The target was an L,D-transpeptidase from the Terrabacteria group, possibly a single domain of the enzyme. Its binding site consisted mostly of loops, together with one face of a helix.

Target sequence: MPAISVLCPSLRSLSPPPIAQQIGTLKNSQRRWIEINLSTQRLIAWQGKQPVYAVVISSGKAKTPTRSGLFEIHKKRRLDRMRGEDYDIPNVPFAMYYDGGYAIHGVYWHRQFGTPVSHGCINLALDHARWLYNWAGIGTPIAIHP

Starting design, a minibinder of 75 residues: GENEEVEVKNEEDLIEQLKKLKPGDSKVWGYMLAYMEQKEKFTEEAKEEIRALIRDRMKAIPPVNLEYVMEVLAQ

In silico complex, binder last:
């Protein structure tokens, strides 16, 4: 469907603005926000334009890729059961949900950080997940890009 | 139950609760989280005992990368 922004410059596009523009807006704010770079498998916690914490992550594997975009944490659980088509993990620690059932969370079953091995969630080392869970609140923006 | 939140007052309380816990009981996850949250105020002797108790309870809970978890808890 073509955007109608050509006919009226003030009308919103049918697609969201580029992630780089959204990141620029966040950096010009005073907000806490999270950047996830899928290409480097890195997460940076930001306060405006100041990096506060940086860690290696594991995102979704090729068959179950992590979605890019701008999201917000909408639910947090210190321990939660996560079930999908071919997994059922009863006590996932430090879960921060941002896209339906997809979350940033800790892991205790692998240490393959730096390699995309998950079913789409963002896996953090256990101690880093604890730090991020205590730092980020409901409504914290998450910018995910290649 | 699936939500294994626990209340822990101090290191002696945590040790007592872990000693009563059967190996394989999923409440160990709640105790692990309580340990991670509170351990800065515990003595080194208590930390070592708590980690050993957690290790013993978690051996019966697959799939756990026990070596990895114990490395994290020792930090």
């Amino acid at each position: 469907m073509p955007a109608i922004s050509v006919l009226c410059p003030s009308l919103r596009s049918l697609s969201p603005p580029p992630i780089a523009q959204q990141i620029g807006t966040l950096k010009n704010s005073q907000r806490r926000w999270i950047e996830i770079n899928l290409s480097t498998q890195r997460l940076i916690a930001w306060q405006g334009k100041q990096p506060v914490y940086a860690v290696v992550i594991s995102s979704g594997k090729a068959k179950t890729p992590t979605r890019s975009g701008l999201f917000e944490i909408h639910k947090k659980r210190r321990l939660d059961r996560m079930r999908g088509e071919d997994y059922d993990i009863p006590n996932v620690p430090f879960a921060m949900y941002y896209d339906g059932g997809y979350a940033i969370h800790g892991v205790y079953w692998h240490r393959q950080f730096g390699t995309p091995v998950s079913h789409g969630c963002i896996n953090l080392a256990l101690d880093h997940a604890r730090w991020l869970y205590n730092w980020a609140g409901i409504g914290t923006p998450i910018a995910i890009h290649p | 139950g699936e939500n294994e939140e626990v209340e822990v007052k101090n290191e002696e309380d945590l040790i007592e609760q872990l000693k009563k816990l059967k190996p394989g009981d999923s409440k160990v996850w709640g105790y692990m989280l309580a340990y991670m949250e509170q351990k800065e105020k515990f003595t080194e002797e208590a930390k070592e005992e708590i980690r050993a108790l957690i290790r013993d309870r978690m051996k019966a809970i697959p799939p756990v990368n026990l070596e990895y978890v114990m490395e994290v808890l020792a930090q």

Structures and effects on binding alike were predicted by computation, not measured.

The target offered a nonpolar surface of Leu79, Phe94, Tyr108 and Leu126, alongside the charged Arg78, Arg111, Asp127 and Arg130. The binder met it with Trp29, Met32, Leu33, Met36 and Glu37 from helix 2, and Tyr68, Val69, Glu71 and Val72 from helix 4. Its loops contributed Glu5, Val64 and Asn65. Each step was made on the running best, initially this design, and compared with it.

The first step, L33P, was predicted to impair binding severely. Leu33, in the binder's helix 2, had rested against the target's Arg78, Leu79 and Phe94, and the variant could not be placed reliably. Proline lacks the backbone NH that helical hydrogen bonding requires, so it probably distorted the helix.

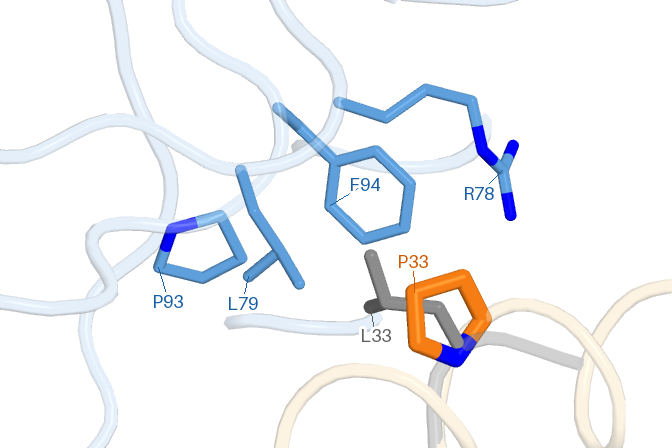
L33P beside the target's Arg78, Leu79 and Phe94, with the old side chain gray, the new one orange and target residues blue. Only one of the repeated predictions is pictured each time, with dashes for its possible hydrogen bonds; the description keeps to bonds found in a majority of the models.

E4N came next and greatly impaired predicted binding. The binder's loop residue Glu4 had only grazed the target's Leu79 and Asn91, yet no dependable complex emerged with asparagine. Losing a negative charge near an arginine-rich site may have mattered, but the contacts did not explain so large an effect.

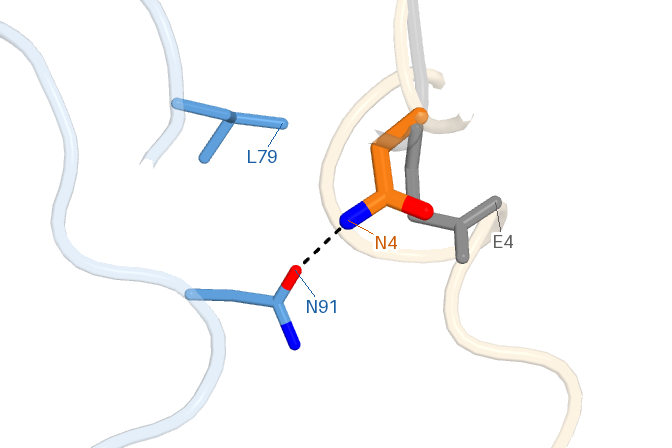
E4N near Leu79 and Asn91 of the target.

The pair E4N + L33V was also predicted to impair binding heavily. It shortened the binder side chain facing the target's Arg78, Leu79 and Phe94, and the binding arrangement became uncertain. Since E4N alone had been damaging, this step revealed little about the valine.

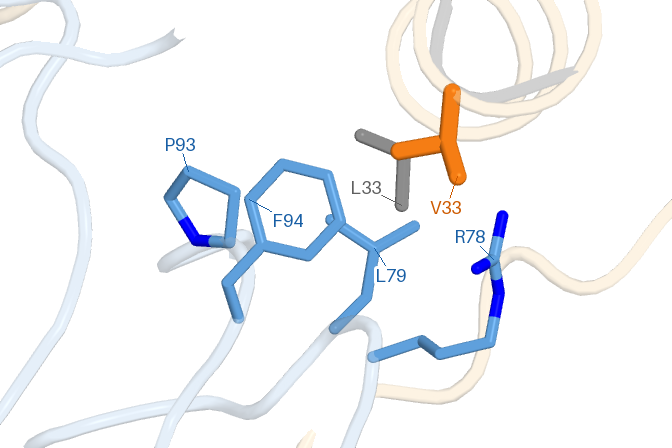
L33V with the target's Arg78, Leu79, Pro93 and Phe94.

With M36W + Y68D, predicted binding was drastically impaired. The binder's Met36 had lain against the target's Leu126 and Arg130, while its Tyr68 had covered the target's Tyr108, Arg111 and Leu126 and hydrogen-bonded to the Leu126 backbone. The variant had no reliable placement. A bulky tryptophan could have crowded one patch and a short, charged aspartate left the other uncovered, but their effects could not be separated.

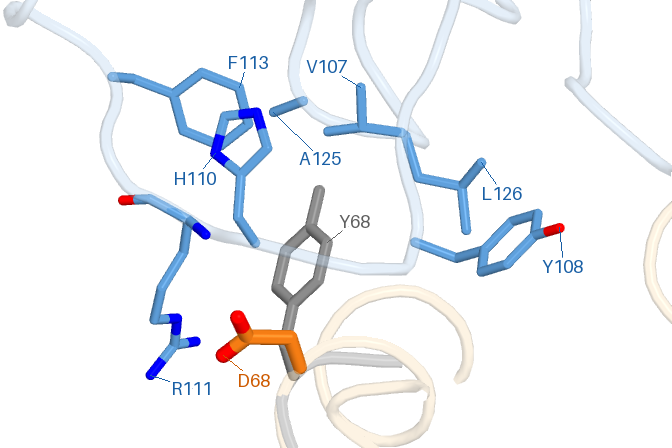
Y68D among the target's Tyr108, Arg111, Phe113 and Leu126.

On its own, L33V sharply impaired modelled binding, again leaving no trustworthy complex. Valine branches close to the backbone and may have fitted poorly where leucine had met the target's Arg78, Leu79 and Phe94. One replacement could not establish a general rule about size or branching, however.

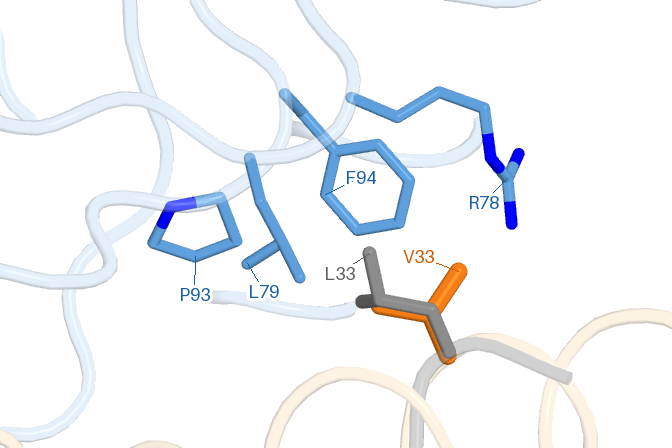
L33V facing Arg78, Leu79 and Phe94 of the target.

M36I strongly impaired predicted binding. The flexible Met36 of the binder's helix 2 had fitted against the target's Leu126 and Arg130, and with isoleucine the complex became uncertain. Both side chains are nonpolar, so shape and reach probably mattered.

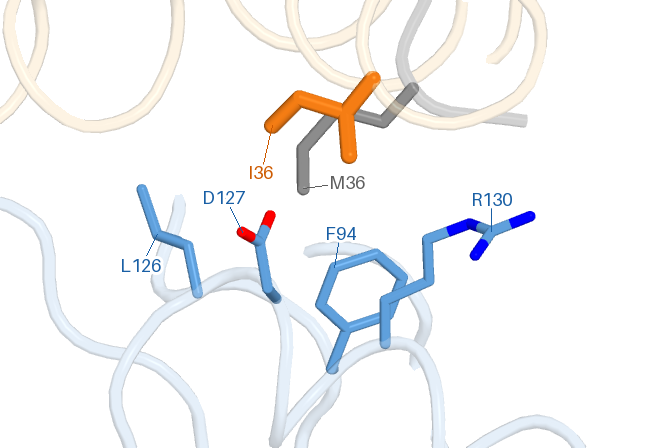
M36I with the target's Phe94, Leu126, Asp127 and Arg130.

Q75R was predicted to improve binding greatly and was carried into the running best. The binder's terminal glutamine had hardly reached the target's Asp127, whereas arginine lay against it and formed a salt bridge. That pairing apparently outweighed the nearby positive charge of the target's Arg111. The binder's Glu37 also gained a salt bridge to the target's Arg130.

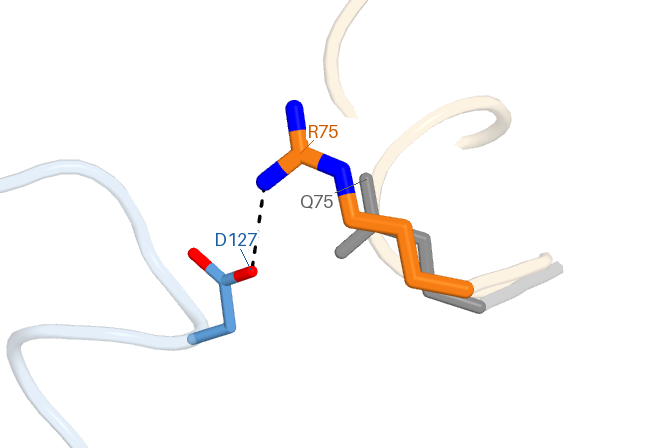
Q75R beside the target's Asp127.

The next step, E37F + Y68F, was predicted to impair binding severely and gave no credible placement. The binder's Glu37 had paired with the target's Arg130 and hydrogen-bonded to Asn134, while its Tyr68 had hydrogen-bonded to the target backbone at Val107 and Leu126. Phenylalanine side chains can make none of these bonds, and either replacement could have been responsible.

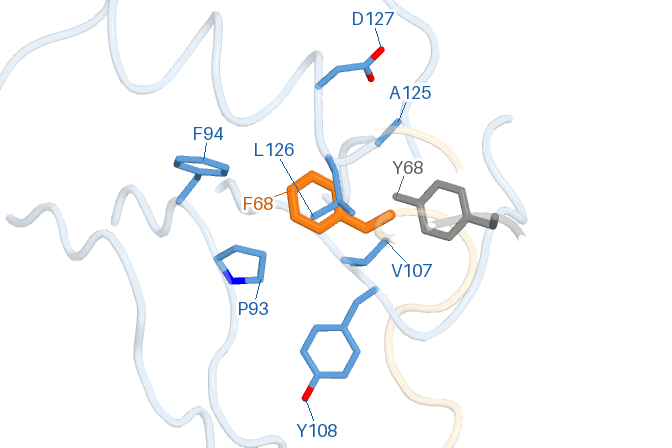
Y68F near the target's Val107, Tyr108 and Leu126.

N65L impaired computed binding by a wide margin. In the binder's loop, leucine still touched the target's Trp109, but the backbone hydrogen bond from Asn65 to the target's Tyr108 disappeared. The binder's Glu37, Val64 and Tyr68 lost interactions too, suggesting that asparagine helped position the wider interface.

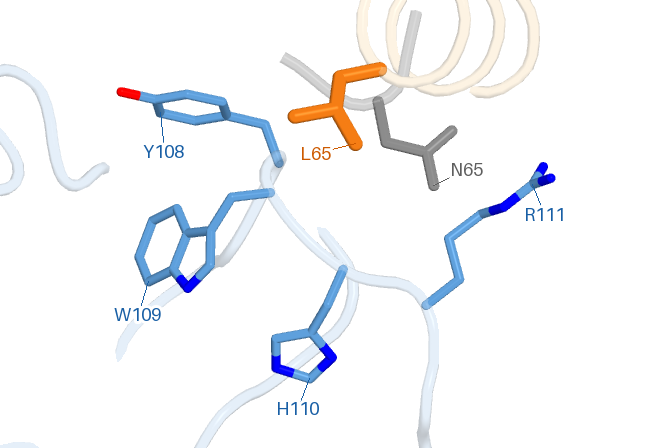
N65L beside the target's Tyr108 and Trp109.

L33T + P63G improved predicted binding, and both replacements joined the running best. The binder's Thr33 kept leucine's contacts with the target's Arg78, Leu79 and Phe94, while Gly63, like the loop proline before it, only brushed the target's Tyr108 and Trp109. The binder's Val72 gained a contact with the target's Leu126 that the previous running best had lacked. Threonine's hydroxyl may have suited the neighbouring arginine better than valine's methyl, or glycine may have relaxed the loop, but neither was tested alone.

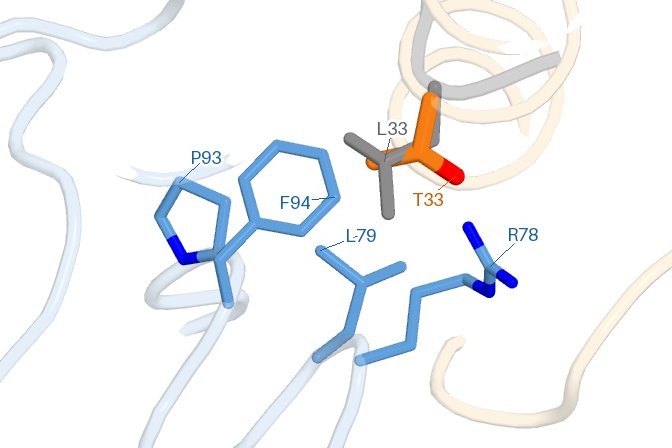
L33T against the target's Arg78, Leu79 and Phe94.

E37Q left predicted binding about the same and was not kept. Glutamine gave up salt bridges to the target's Arg78 and Arg130 but still touched Arg130 and hydrogen-bonded to Asn134. The charge therefore seemed dispensable.

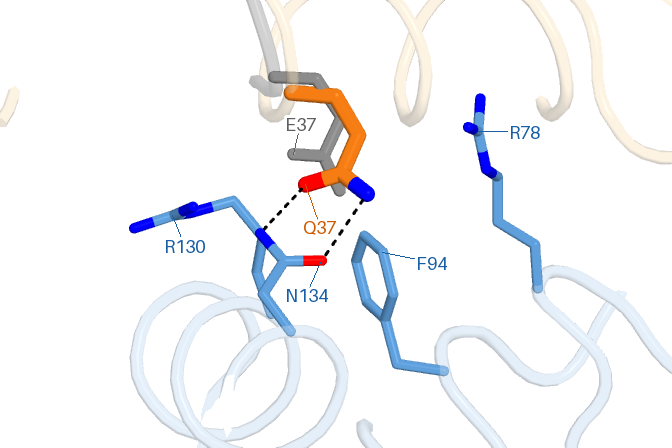
E37Q with the target's Arg78, Arg130 and Asn134.

V69K was predicted to impair binding greatly. Val69, in the binder's helix 4, had nestled against the target's Tyr108 and Leu126, and the variant could not be positioned with confidence. Burying a charge on that nonpolar patch was probably costly.

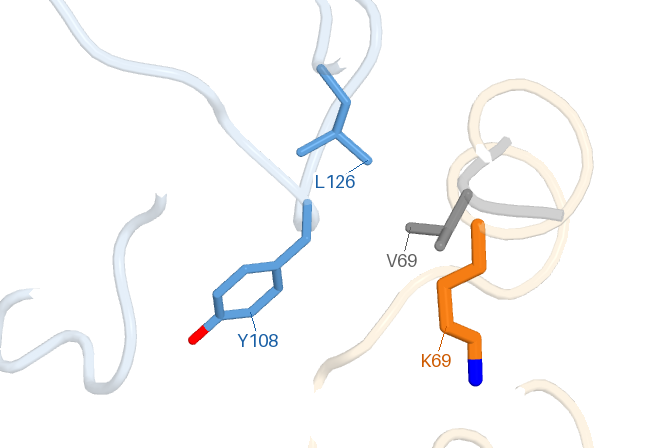
V69K facing Tyr108 and Leu126 of the target.

With N65M, modelled binding was heavily impaired. Methionine kept the backbone bond to the target's Tyr108 and reached beyond Trp109 to His110 and Arg111. However, the binder's Tyr68 lost contact with the target's His110 and Phe113, and the binder's Glu37 lost its salt bridge to the target's Arg130. The longer side chain may have gained contacts at the expense of more useful ones.

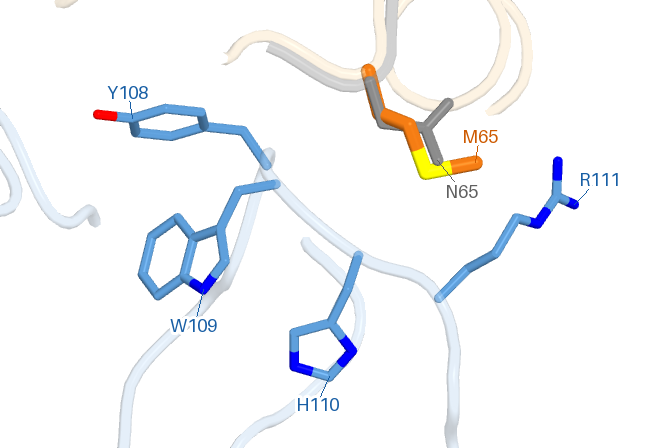
N65M along the target's Tyr108, Trp109, His110 and Arg111.

E5R made little difference to predicted binding and was set aside. This binder loop position still touched the target's Arg78, but a salt bridge became a pairing of like charges. Solvent exposure may have softened both interactions.

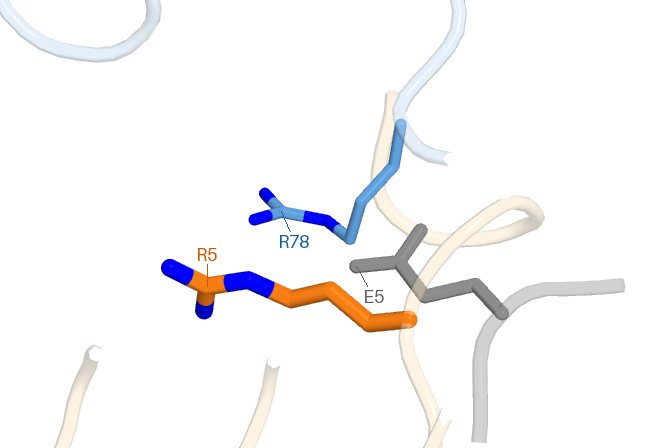
E5R beside the target's Arg78.

W29F + E37M left computed binding essentially unchanged, so the running best stood. The binder's Phe29 retained tryptophan's contacts with the target's Leu79, Asn91 and Tyr108, while Met37 traded polar bonds for packing against the target's Arg78, Phe94 and Arg130. Arg78 gained a hydrogen bond with the binder's Thr33 and lost its salt bridge to Glu5, so gains and losses may have balanced.

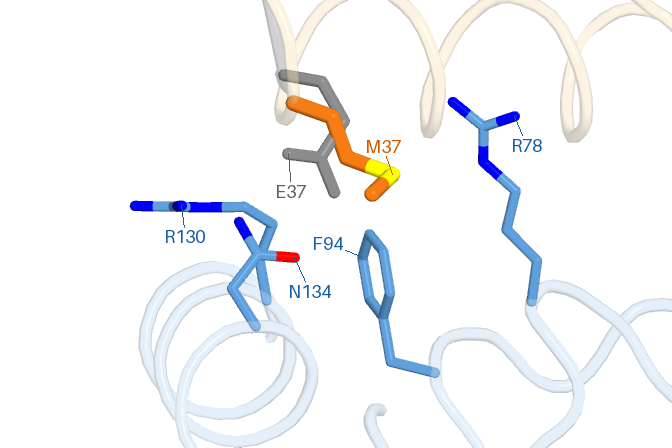
E37M among the target's Arg78, Phe94, Arg130 and Asn134.

N3M had no clear effect on predicted binding and was not retained. The binder's loop asparagine had skimmed the target's Leu79, Arg81 and Asn91. Methionine settled against Leu79 and Asp80, but this peripheral contact apparently added little.

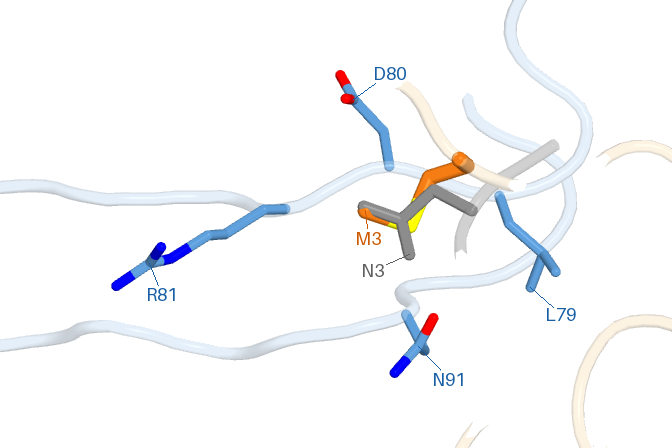
N3M near the target's Leu79, Asp80, Arg81 and Asn91.

S26Q likewise left predicted binding about level and was not carried forward. From the binder's helix 2, glutamine hydrogen-bonded to the target's Asn91, which serine had scarcely reached. Such a bond may merely have replaced one with water.

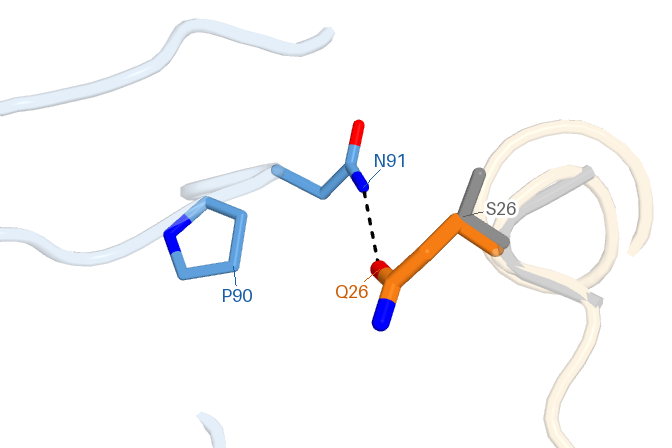
S26Q beside the target's Pro90 and Asn91.

The best design overall carried L33T + P63G + Q75R and was predicted to bind far better than the start.

Final sequence: GENEEVEVKNEEDLIEQLKKLKPGDSKVWGYMTAYMEQKEKFTEEAKEEIRALIRDRMKAIPGVNLEYVMEVLAR

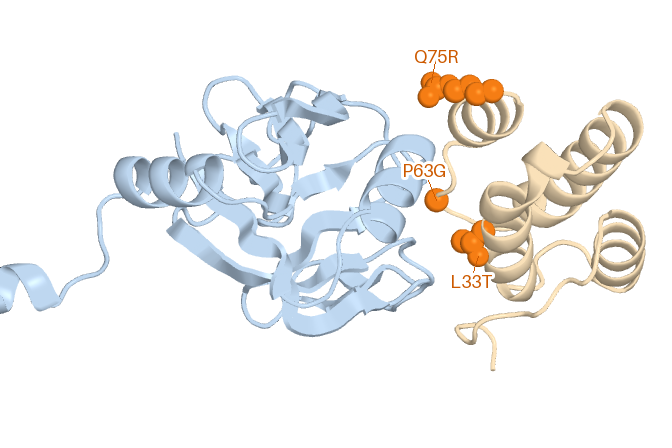
The final complex, with the target pale blue, the binder pale orange and the side chains that differ from the start marked as orange spheres.

The predictions favored a binder that covered the target's Tyr108 and Leu126 with a flexible methionine at position 36, tyrosine at 68 and a small nonpolar residue at 69. They also favored asparagine at 65, and at 75 an arginine paired with the target's Asp127. Threonine served at binder position 33 alongside Gly63, and either aromatic tried at 29 kept its contacts, while positions 3, 5, 26 and 37 allowed some variation. The predictions disfavored proline or valine at 33, isoleucine at 36, leucine or methionine at 65, lysine at 69 and asparagine at 4, as well as both combinations that removed the binder's Tyr68.